The target is the Antitoxin Xre/MbcA/ParS-like toxin-binding domain-containing protein from Afifella, possibly just one domain of it.

Target sequence: MKNENKALPAKVTVRDDQMDKPTMDEFLASARQLLDQYQRQPHQTPETITTLPGYHEMLEAAVECGLSGPDVELDSEFSCRSPEWIAGASAEERRKWLHSVVRAERWNSEYPMAVLEALEGGQLAALVRGMAVDAPAK

Starting binder sequence: SEVEYKVYQFKRRARFHKRIAKGMSPEERKKLAEKGYEHMLKKLKELEKEYPLSDEIIKFIEELMEEVANL

A model of the two together, with the target as the first chain:
């Protein structure tokens, strides 16, 4: 912690700032992968959902790209959001919603239901579509 | 608050258990109920260690757990 001048700040912090952090495109790719896997095998349980390769990849990408993190506010009504609400929401509102899903999954990691709920209800698909529209042009 | 968010998880989980149970056989529902109840009990014990919960909140959570036990 203390010894940031020499080993940390010029190298590690600057490289983290300048490195290609996982982008929204990388999160979207993992979320699309999970959506495709779920469509092929829709009879998932809290015990099996974690075996889909896209499950962990999507959750990790959400944290790594900054869509979820300790500075993001919780959406207190996240489980009540319709796919239509999510598709029409702002980028910040979608980020709060996604963060709340990640937090619920983390707290309930032994028997997770938040991602499965979002897949079954269509909210994750709506999130991906909405975020793809917001993505900046090349 | 953090505690309100965690208490909310019990309500969300009970609702989802009831939803997915509708498509299950009686044997599948029994397993779902047992696993769901067991998990919720573990999380209630964790939450009680983290926060001084009122009797009203504990009763609310226990009622949700009973809904899951009776799927």
């Amino acid at each position: 912690m203390k010894n940031e001048n020499k080993a940390l700040p010029a190298k590690v912090t600057v490289r983290d700032d300048q490195m290609d952090k996982p982008t929204m495109d990388e999160f979207l790719a993992s979320a699309r992968q999970l959506l495709d896997q779920y469509q092929r095998q829709p009879h998932q349980t809290p015990e099996t959902i974690t075996t889909l390769p896209g499950y962990h990849e999507m959750l990790e990408a959400a944290v790594e790209c900054g869509l979820s993190g300790p500075d993001v506010e919780l959406d207190s009504e996240f489980s009540c959001r319709s796919p239509e609400w999510i598709a029409g929401a702002s980028a910040e509102e979608r980020r709060k919603w996604l963060h709340s899903v990640v937090r619920a999954e983390r707290w309930n990691s032994e028997y997770p239901m938040a991602v499965l709920e979002a897949l079954e209800g269509g909210q994750l698909a709506a999130l991906v579509r909405g975020m793809a529209v917001d993505a900046p042009a090349k | 608050s953090e505690v309100e968010y965690k208490v909310y998880q019990f309500k969300r989980r009970a609702r989802f258990h009831k939803r997915i149970a509708k498509g299950m056989s009686p044997e599948e529902r029994k397993k779902l109920a047992e696993k769901g109840y067991e998990h919720m009990l573990k999380k209630l014990k964790e939450l009680e260690k983290e926060y001084p919960l009122s009797d009203e909140i504990i009763k609310f959570i226990e009622e949700l757990m009973e809904e899951v036990a009776n799927l």

Every structure and every gain or loss in binding described here is a computed prediction, with no measurement to confirm it.

## Mutant 1: K6V+F16M

We begin with K6V+F16M, which is predicted to be very harmful. In our baseline, the starting design, both positions lie on the binder's first helix. Lys6 rests against the target's Trp107, and Phe16 against its Met113, Leu116, Glu117 and Glu120. Valine has less reach than lysine, and methionine trades a flat ring for a flexible chain. Either could loosen the fit, but the mutant has no reliable pose to tell us which.

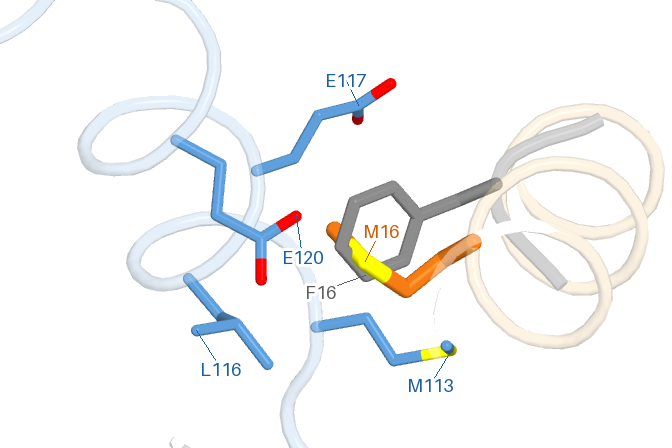
F16M beside the target's Met113, Leu116, Glu117 and Glu120, with the old side chain gray, the new one orange and target residues blue. Throughout, dashed lines are the polar contacts of just the one model drawn; the description keeps to bonds found in a majority of the models.

## Mutant 2: K6T+Q9L

With K6T+Q9L, the modelled interaction gets much weaker. The binder's Lys6 and Gln9 sit a turn apart, both against the target's Trp107, with Gln9 also touching its Ala104. Again the binder cannot be placed with confidence. Both swaps tried at position 6 put in a short, branched side chain, so perhaps length matters there, though neither comes alone.

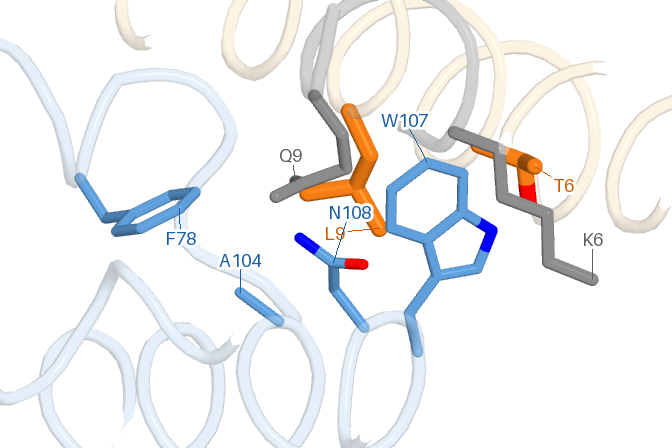
Q9L and K6T with the target's Phe78, Ala104, Trp107 and Asn108.

## Mutant 3: E2W+F16N

E2W+F16N is predicted to do great harm. Tryptophan cannot reproduce the salt bridge from the binder's Glu2 to the target's Arg103, and a small, polar asparagine seems a poor substitute for Phe16 against the target's Met113 and Leu116. No trustworthy pose emerges, so we keep the starting design.

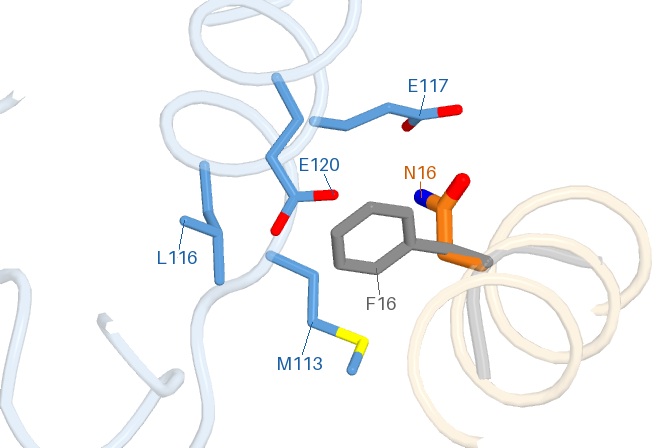
F16N, laid onto the earlier design's pose, with the target's Met113, Leu116, Glu117 and Glu120.

## Mutant 4: Y8I+K35R

Next comes Y8I+K35R, and the modelled interaction gets stronger. On the binder's first helix, Tyr8 lies against the target's Phe78 and hydrogen bonds to its Ser79, whereas isoleucine only grazes its Ser76. On the second helix, Arg35 keeps the lysine's salt bridge to the target's Glu47 and its contact with Tyr111, and adds a hydrogen bond to the backbone of Glu110.

Arginine's broad, charged tip can serve several partners at once, which may explain the gain, but we cannot separate the two swaps. Both go into the baseline.

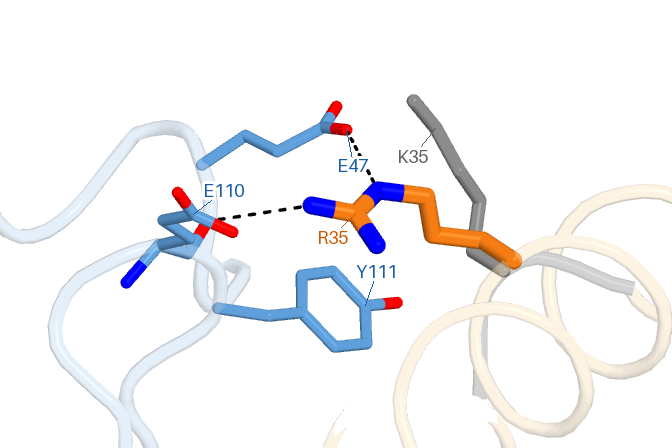
K35R with the target's Glu47, Glu110 and Tyr111.

## Mutant 5: E2L+F10P

The prediction for E2L+F10P is that it is harmful. The binder's Glu2 gives up its salt bridge to the target's Arg103, Phe10 gives up its contact with the target's Trp107, and neither replacement finds a lasting partner. Proline also lacks the backbone hydrogen that a helix needs. The pose shifts, and the binder's Tyr5 comes away from the target's Leu74 and Phe78, so the damage seems to spread beyond the swapped sites.

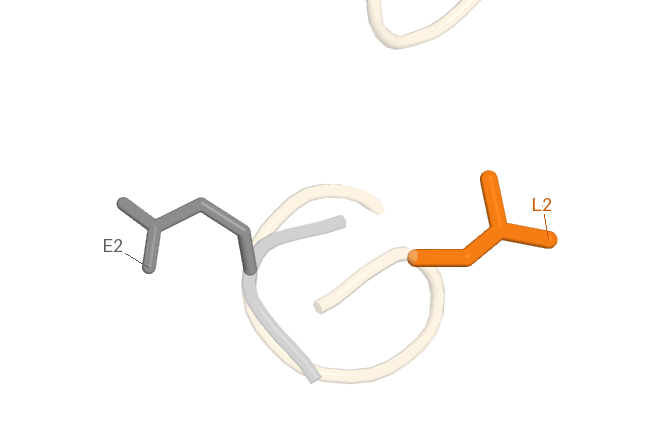
E2L, with the old binder laid onto the new pose and no target residue near enough to draw.

## Mutant 6: G36S

G36S, on its own, makes the modelled interaction much weaker. Gly36, on the binder's second helix, just brushes the target's Tyr111, and serine makes no consistent contact. Elsewhere, the binder's Arg13 and Arg15 lose their hydrogen bonds to the target backbone at Tyr111 and Ser79, and its Lys6 comes close to the like charge of the target's Arg103. One reading is that even a small side chain here disturbs how the helices sit.

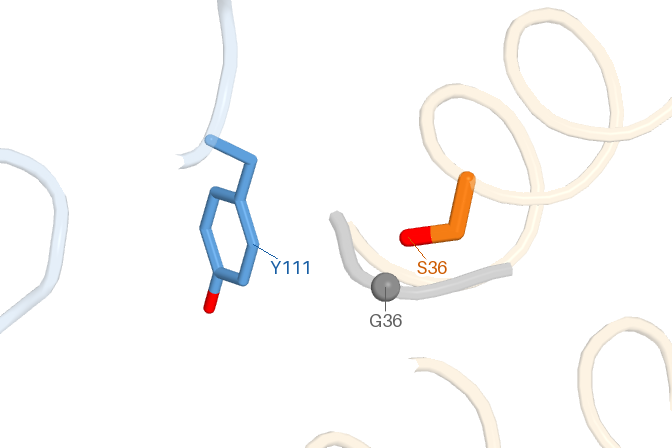
G36S next to the target's Tyr111.

## Mutant 7: H39Y

Now take H39Y, which is predicted to be helpful. His39, on the binder's second helix, hydrogen bonds to the target's Asn108 and leans on its Tyr111. Tyrosine does both and also packs against Asn108. Its larger ring probably covers this target loop more fully while still offering a polar group. This swap stands alone, so it earns the credit, and it joins the baseline.

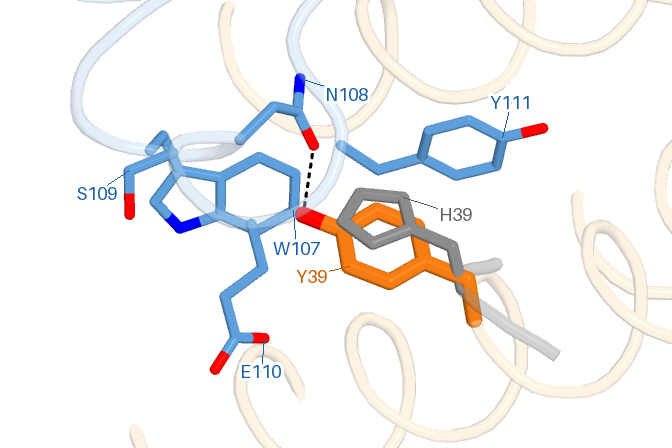
H39Y with the target's loop region from Trp107 to Tyr111.

## Mutant 8: K31R+G36S

For K31R+G36S, the modelled interaction gets weaker. Both sites are on the binder's second helix, and neither holds a steady contact with the target before or after, so the contacts offer no explanation. We have seen Ser36 do harm alone, which makes it the likelier cause.

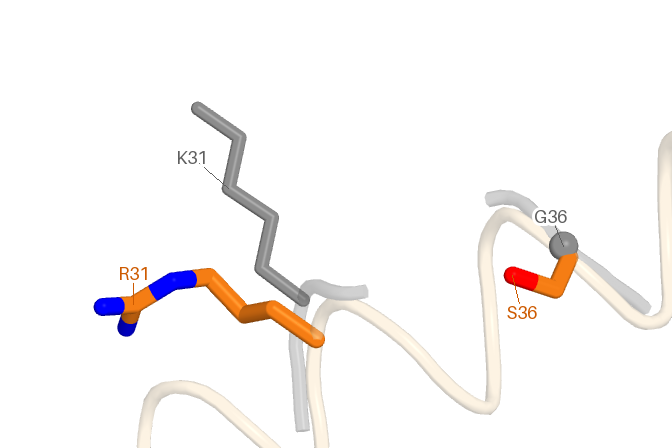
G36S and K31R, with no target residue close enough to show.

## Mutant 9: G23K+G36S

G23K+G36S is predicted to be strongly harmful. Position 23, in the loop after the binder's first helix, stays clear of the target as glycine or lysine, while Ser36 only skims the target's Tyr111. That hardly accounts for so large a loss, but serine at 36 has now fared poorly on two different baselines.

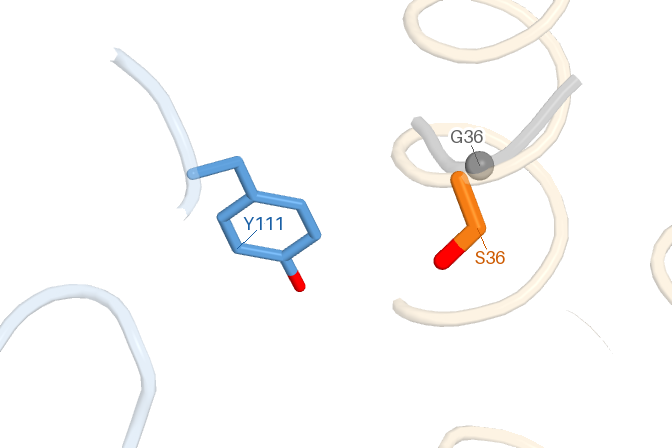
G36S and the target's Tyr111.

## Mutant 10: F16V+G23K

When we make F16V+G23K, the modelled interaction weakens sharply. In the current baseline, the binder's Phe16 spans the target's Pro46, Met113, Leu116 and Glu117. Valine reaches only Met113 and Glu117, and the binder's Lys23 stays out of contact. The salt bridge from the binder's Arg12 to the target's Glu117 also goes, as does the hydrogen bond from its Tyr39 to the target's Asn108. Valine is hydrophobic, but it appears too small for this patch.

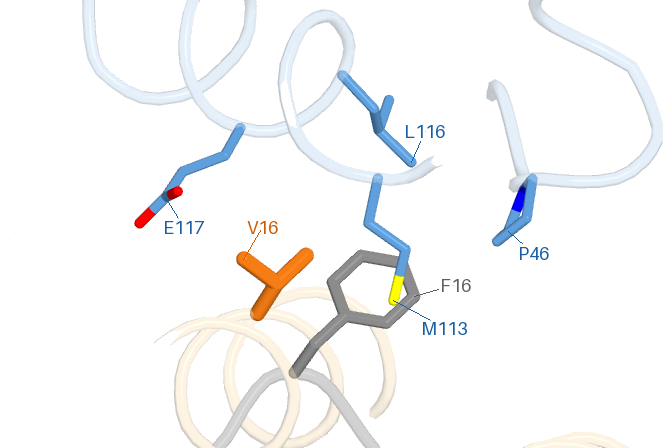
F16V with the target's Pro46, Met113, Leu116 and Glu117.

## Mutant 11: F16L+R19Y

F16L+R19Y comes out as harmful in the prediction. Leucine at binder position 16 holds on to the target's Met113, Leu116 and Glu117 but misses Pro46. A turn further along, the binder's Arg19 forms salt bridges with the target's Glu117 and Glu120, whereas tyrosine merely rests against Glu120. Lost reach and lost charge pairing could each contribute, and the baseline stays as it is.

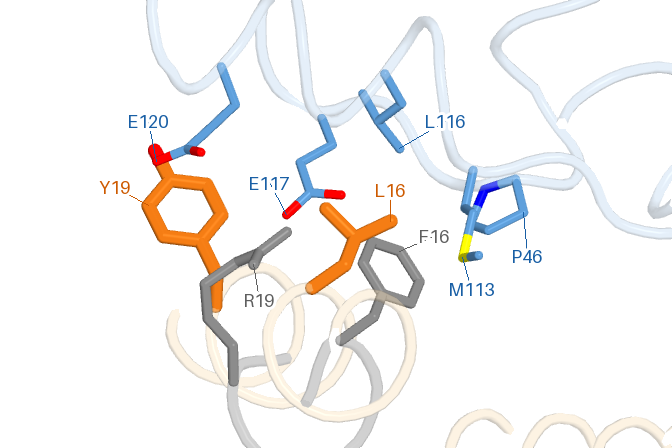
F16L and R19Y with the target's Pro46, Met113, Leu116, Glu117 and Glu120.

## Mutant 12: Y5F+R13I

With Y5F+R13I, the modelled interaction grows stronger. The binder's Tyr5 nestles among the target's Leu74, Phe78, Ser100, Arg103 and Ala104. Phenylalanine keeps all that packing, while giving up the hydrogen bonds to the backbone of Ser100 and Ala104. Further along the helix, Ile13 loses the arginine's packing and backbone hydrogen bond with the target's Tyr111 but stays against its Met113. The binder's His17 now hydrogen bonds to that tyrosine.

Why would shedding polar groups help? Burying them means stripping away water, and their bonds may not repay that cost on these largely hydrophobic surfaces. We cannot say which swap matters more, and we carry both forward.

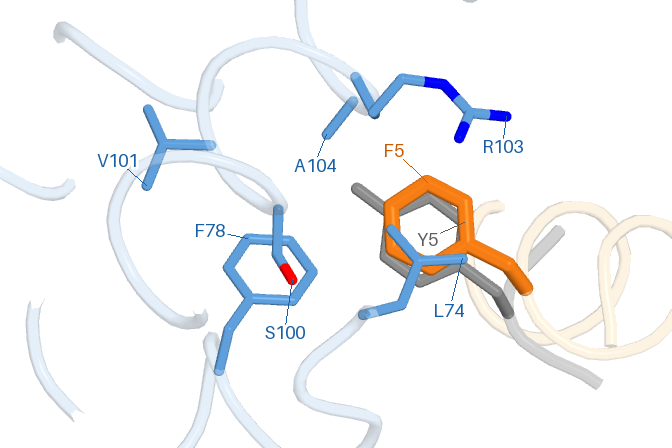
Y5F among the target's Leu74, Phe78, Ser100, Val101, Arg103 and Ala104.

## Mutant 13: G23K

By itself, G23K is predicted to be harmless, with no real gain either. This binder loop position stays off the target. Around the target's Tyr111, the binder's Phe16 gains a contact, while His17 loses its hydrogen bond and Arg35 its packing. We keep the glycine. Although the baseline has changed, this suggests that G36S and F16V drove the losses when paired with G23K.

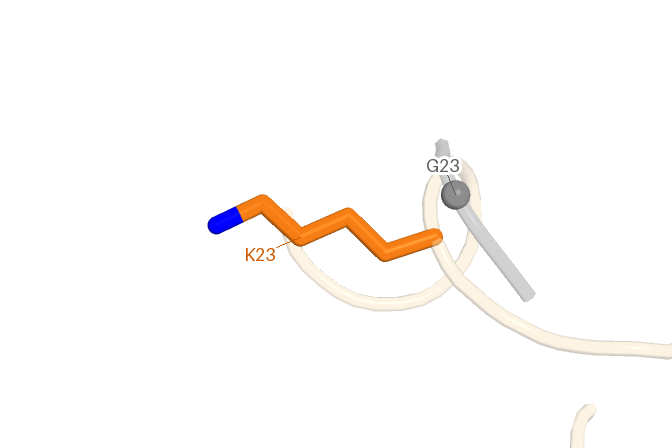
G23K, with no target residue within drawing range.

## Mutant 14: G23K+L47H

G23K+L47H leaves the modelled interaction far weaker. Since G23K alone makes little difference on this baseline, the loss points to L47H. Leu47, on the binder's second helix, has no regular target contact, whereas histidine touches the target's Trp107. Meanwhile, the binder's Phe5, Arg12 and Ile13 lose their packing against the target's Ser100, Ser79 and Met113, respectively. The leucine may support the binder's own core, and a new contact is no guarantee of a better design.

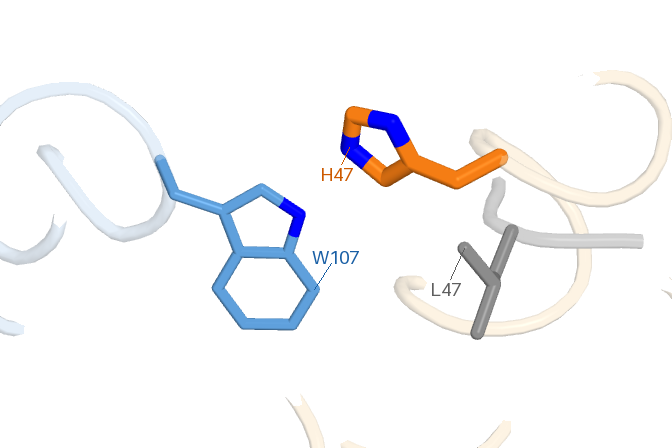
L47H beside the target's Trp107.

## Mutant 15: V7E+L53E

We turn to V7E+L53E, predicted to be severely harmful. Neither Val7, on the binder's first helix, nor Leu53, in the loop after its second, steadily touches the target, yet the mutant yields no dependable pose. Contacts cannot explain this. Putting negative charges in place of hydrophobic side chains might unsettle the binder's fold.

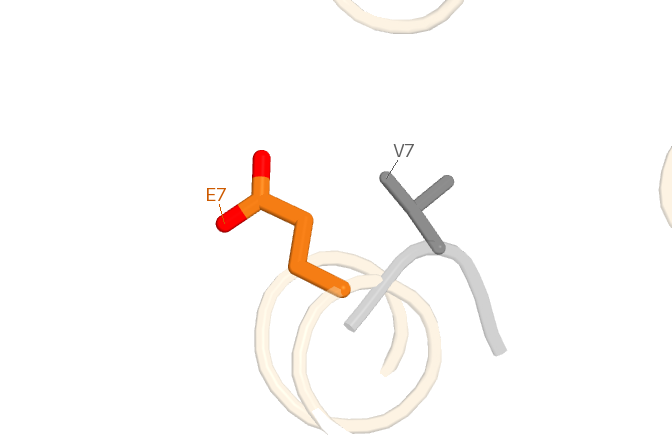
V7E, with no target residue near enough to appear.

## Mutant 16: H17S

Under H17S, the modelled interaction gets weaker. His17, on the binder's first helix, both lies against the target's Tyr111 and hydrogen bonds to it. Serine does neither, presumably because it is too short. A new hydrogen bond from the binder's Gln9 to the target's Asn108 does not make up the difference, so histidine stays.

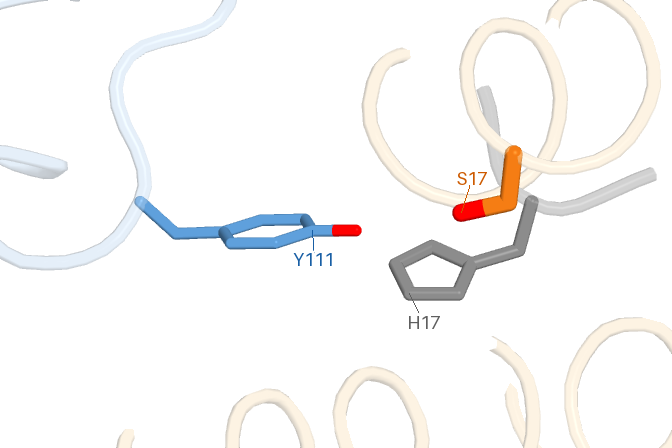
H17S with the target's Tyr111.

## Mutant 17: I58L

I58L is predicted to be harmless, leaving things about level. Position 58 is on the binder's third helix, out of contact with the target, and the swap preserves size and hydrophobic character. Contacts around the target's Tyr111 reshuffle just as they do with G23K alone. We retain the isoleucine.

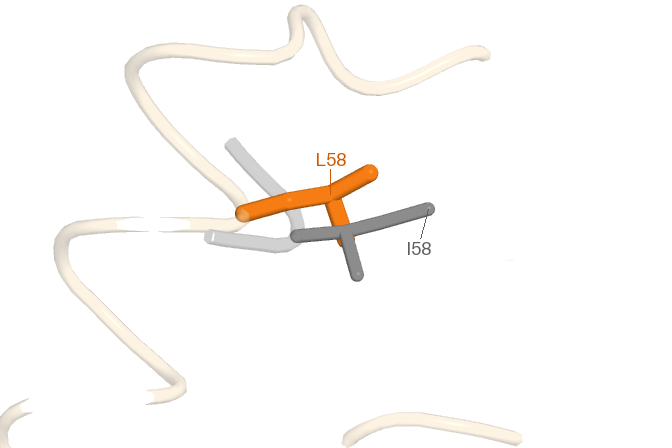
I58L, with no target residue close enough to draw.

## What this target wants

The best design overall is mutant 12, which carries Y5F+Y8I+R13I+K35R+H39Y. Its modelled interaction is much stronger than that of the starting design, and its interface is predicted with confidence.

Final binder sequence: SEVEFKVIQFKRIARFHKRIAKGMSPEERKKLAERGYEYMLKKLKELEKEYPLSDEIIKFIEELMEEVANL

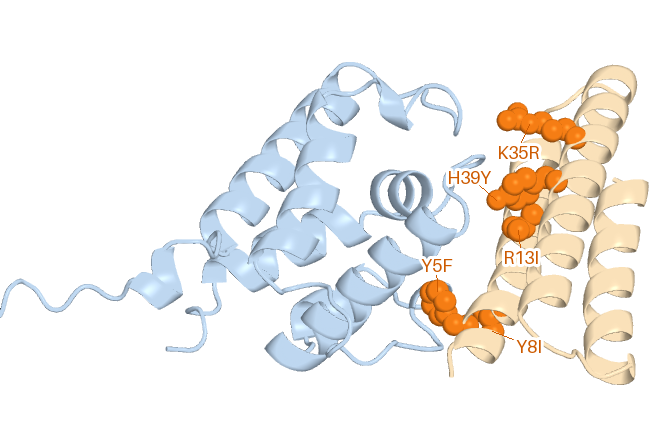
The whole final complex, with the target pale blue, the binder pale orange and side chains that differ from the start as orange spheres.

The predictions favor a first helix with aromatic rings at two sites: Phe5 against the target's Leu74, Phe78 and Ala104, and Phe16 across its Pro46, Met113 and Leu116. Between them, the binder's Lys6, Gln9 and Phe10 cover the target's Trp107, and a hydrophobic Ile13 meets its Met113. Complementary charges accompany this packing, with the binder's Glu2 paired to the target's Arg103 and its Arg12 to the target's Glu117. Most of these preferences rest on contacts and paired swaps, so treat them as provisional.

The target's loop from Asn108 to Tyr111 appears to favor side chains that can both pack and hydrogen bond. The clearest cases are the binder's Tyr39 and His17, each tested by a single swap. Nearby, the binder's Arg35 links the target's Glu47 to the backbone of Glu110, and its Lys43 engages the target's Trp107.

As for what to avoid, the predictions go against serine at binder position 36, serine at 17 and histidine at 47. With less certainty, they also go against replacing Phe16, shortening Lys6, putting proline in the first helix, or adding charge at hydrophobic positions such as 7 and 53, even where those positions make no steady contact with the target.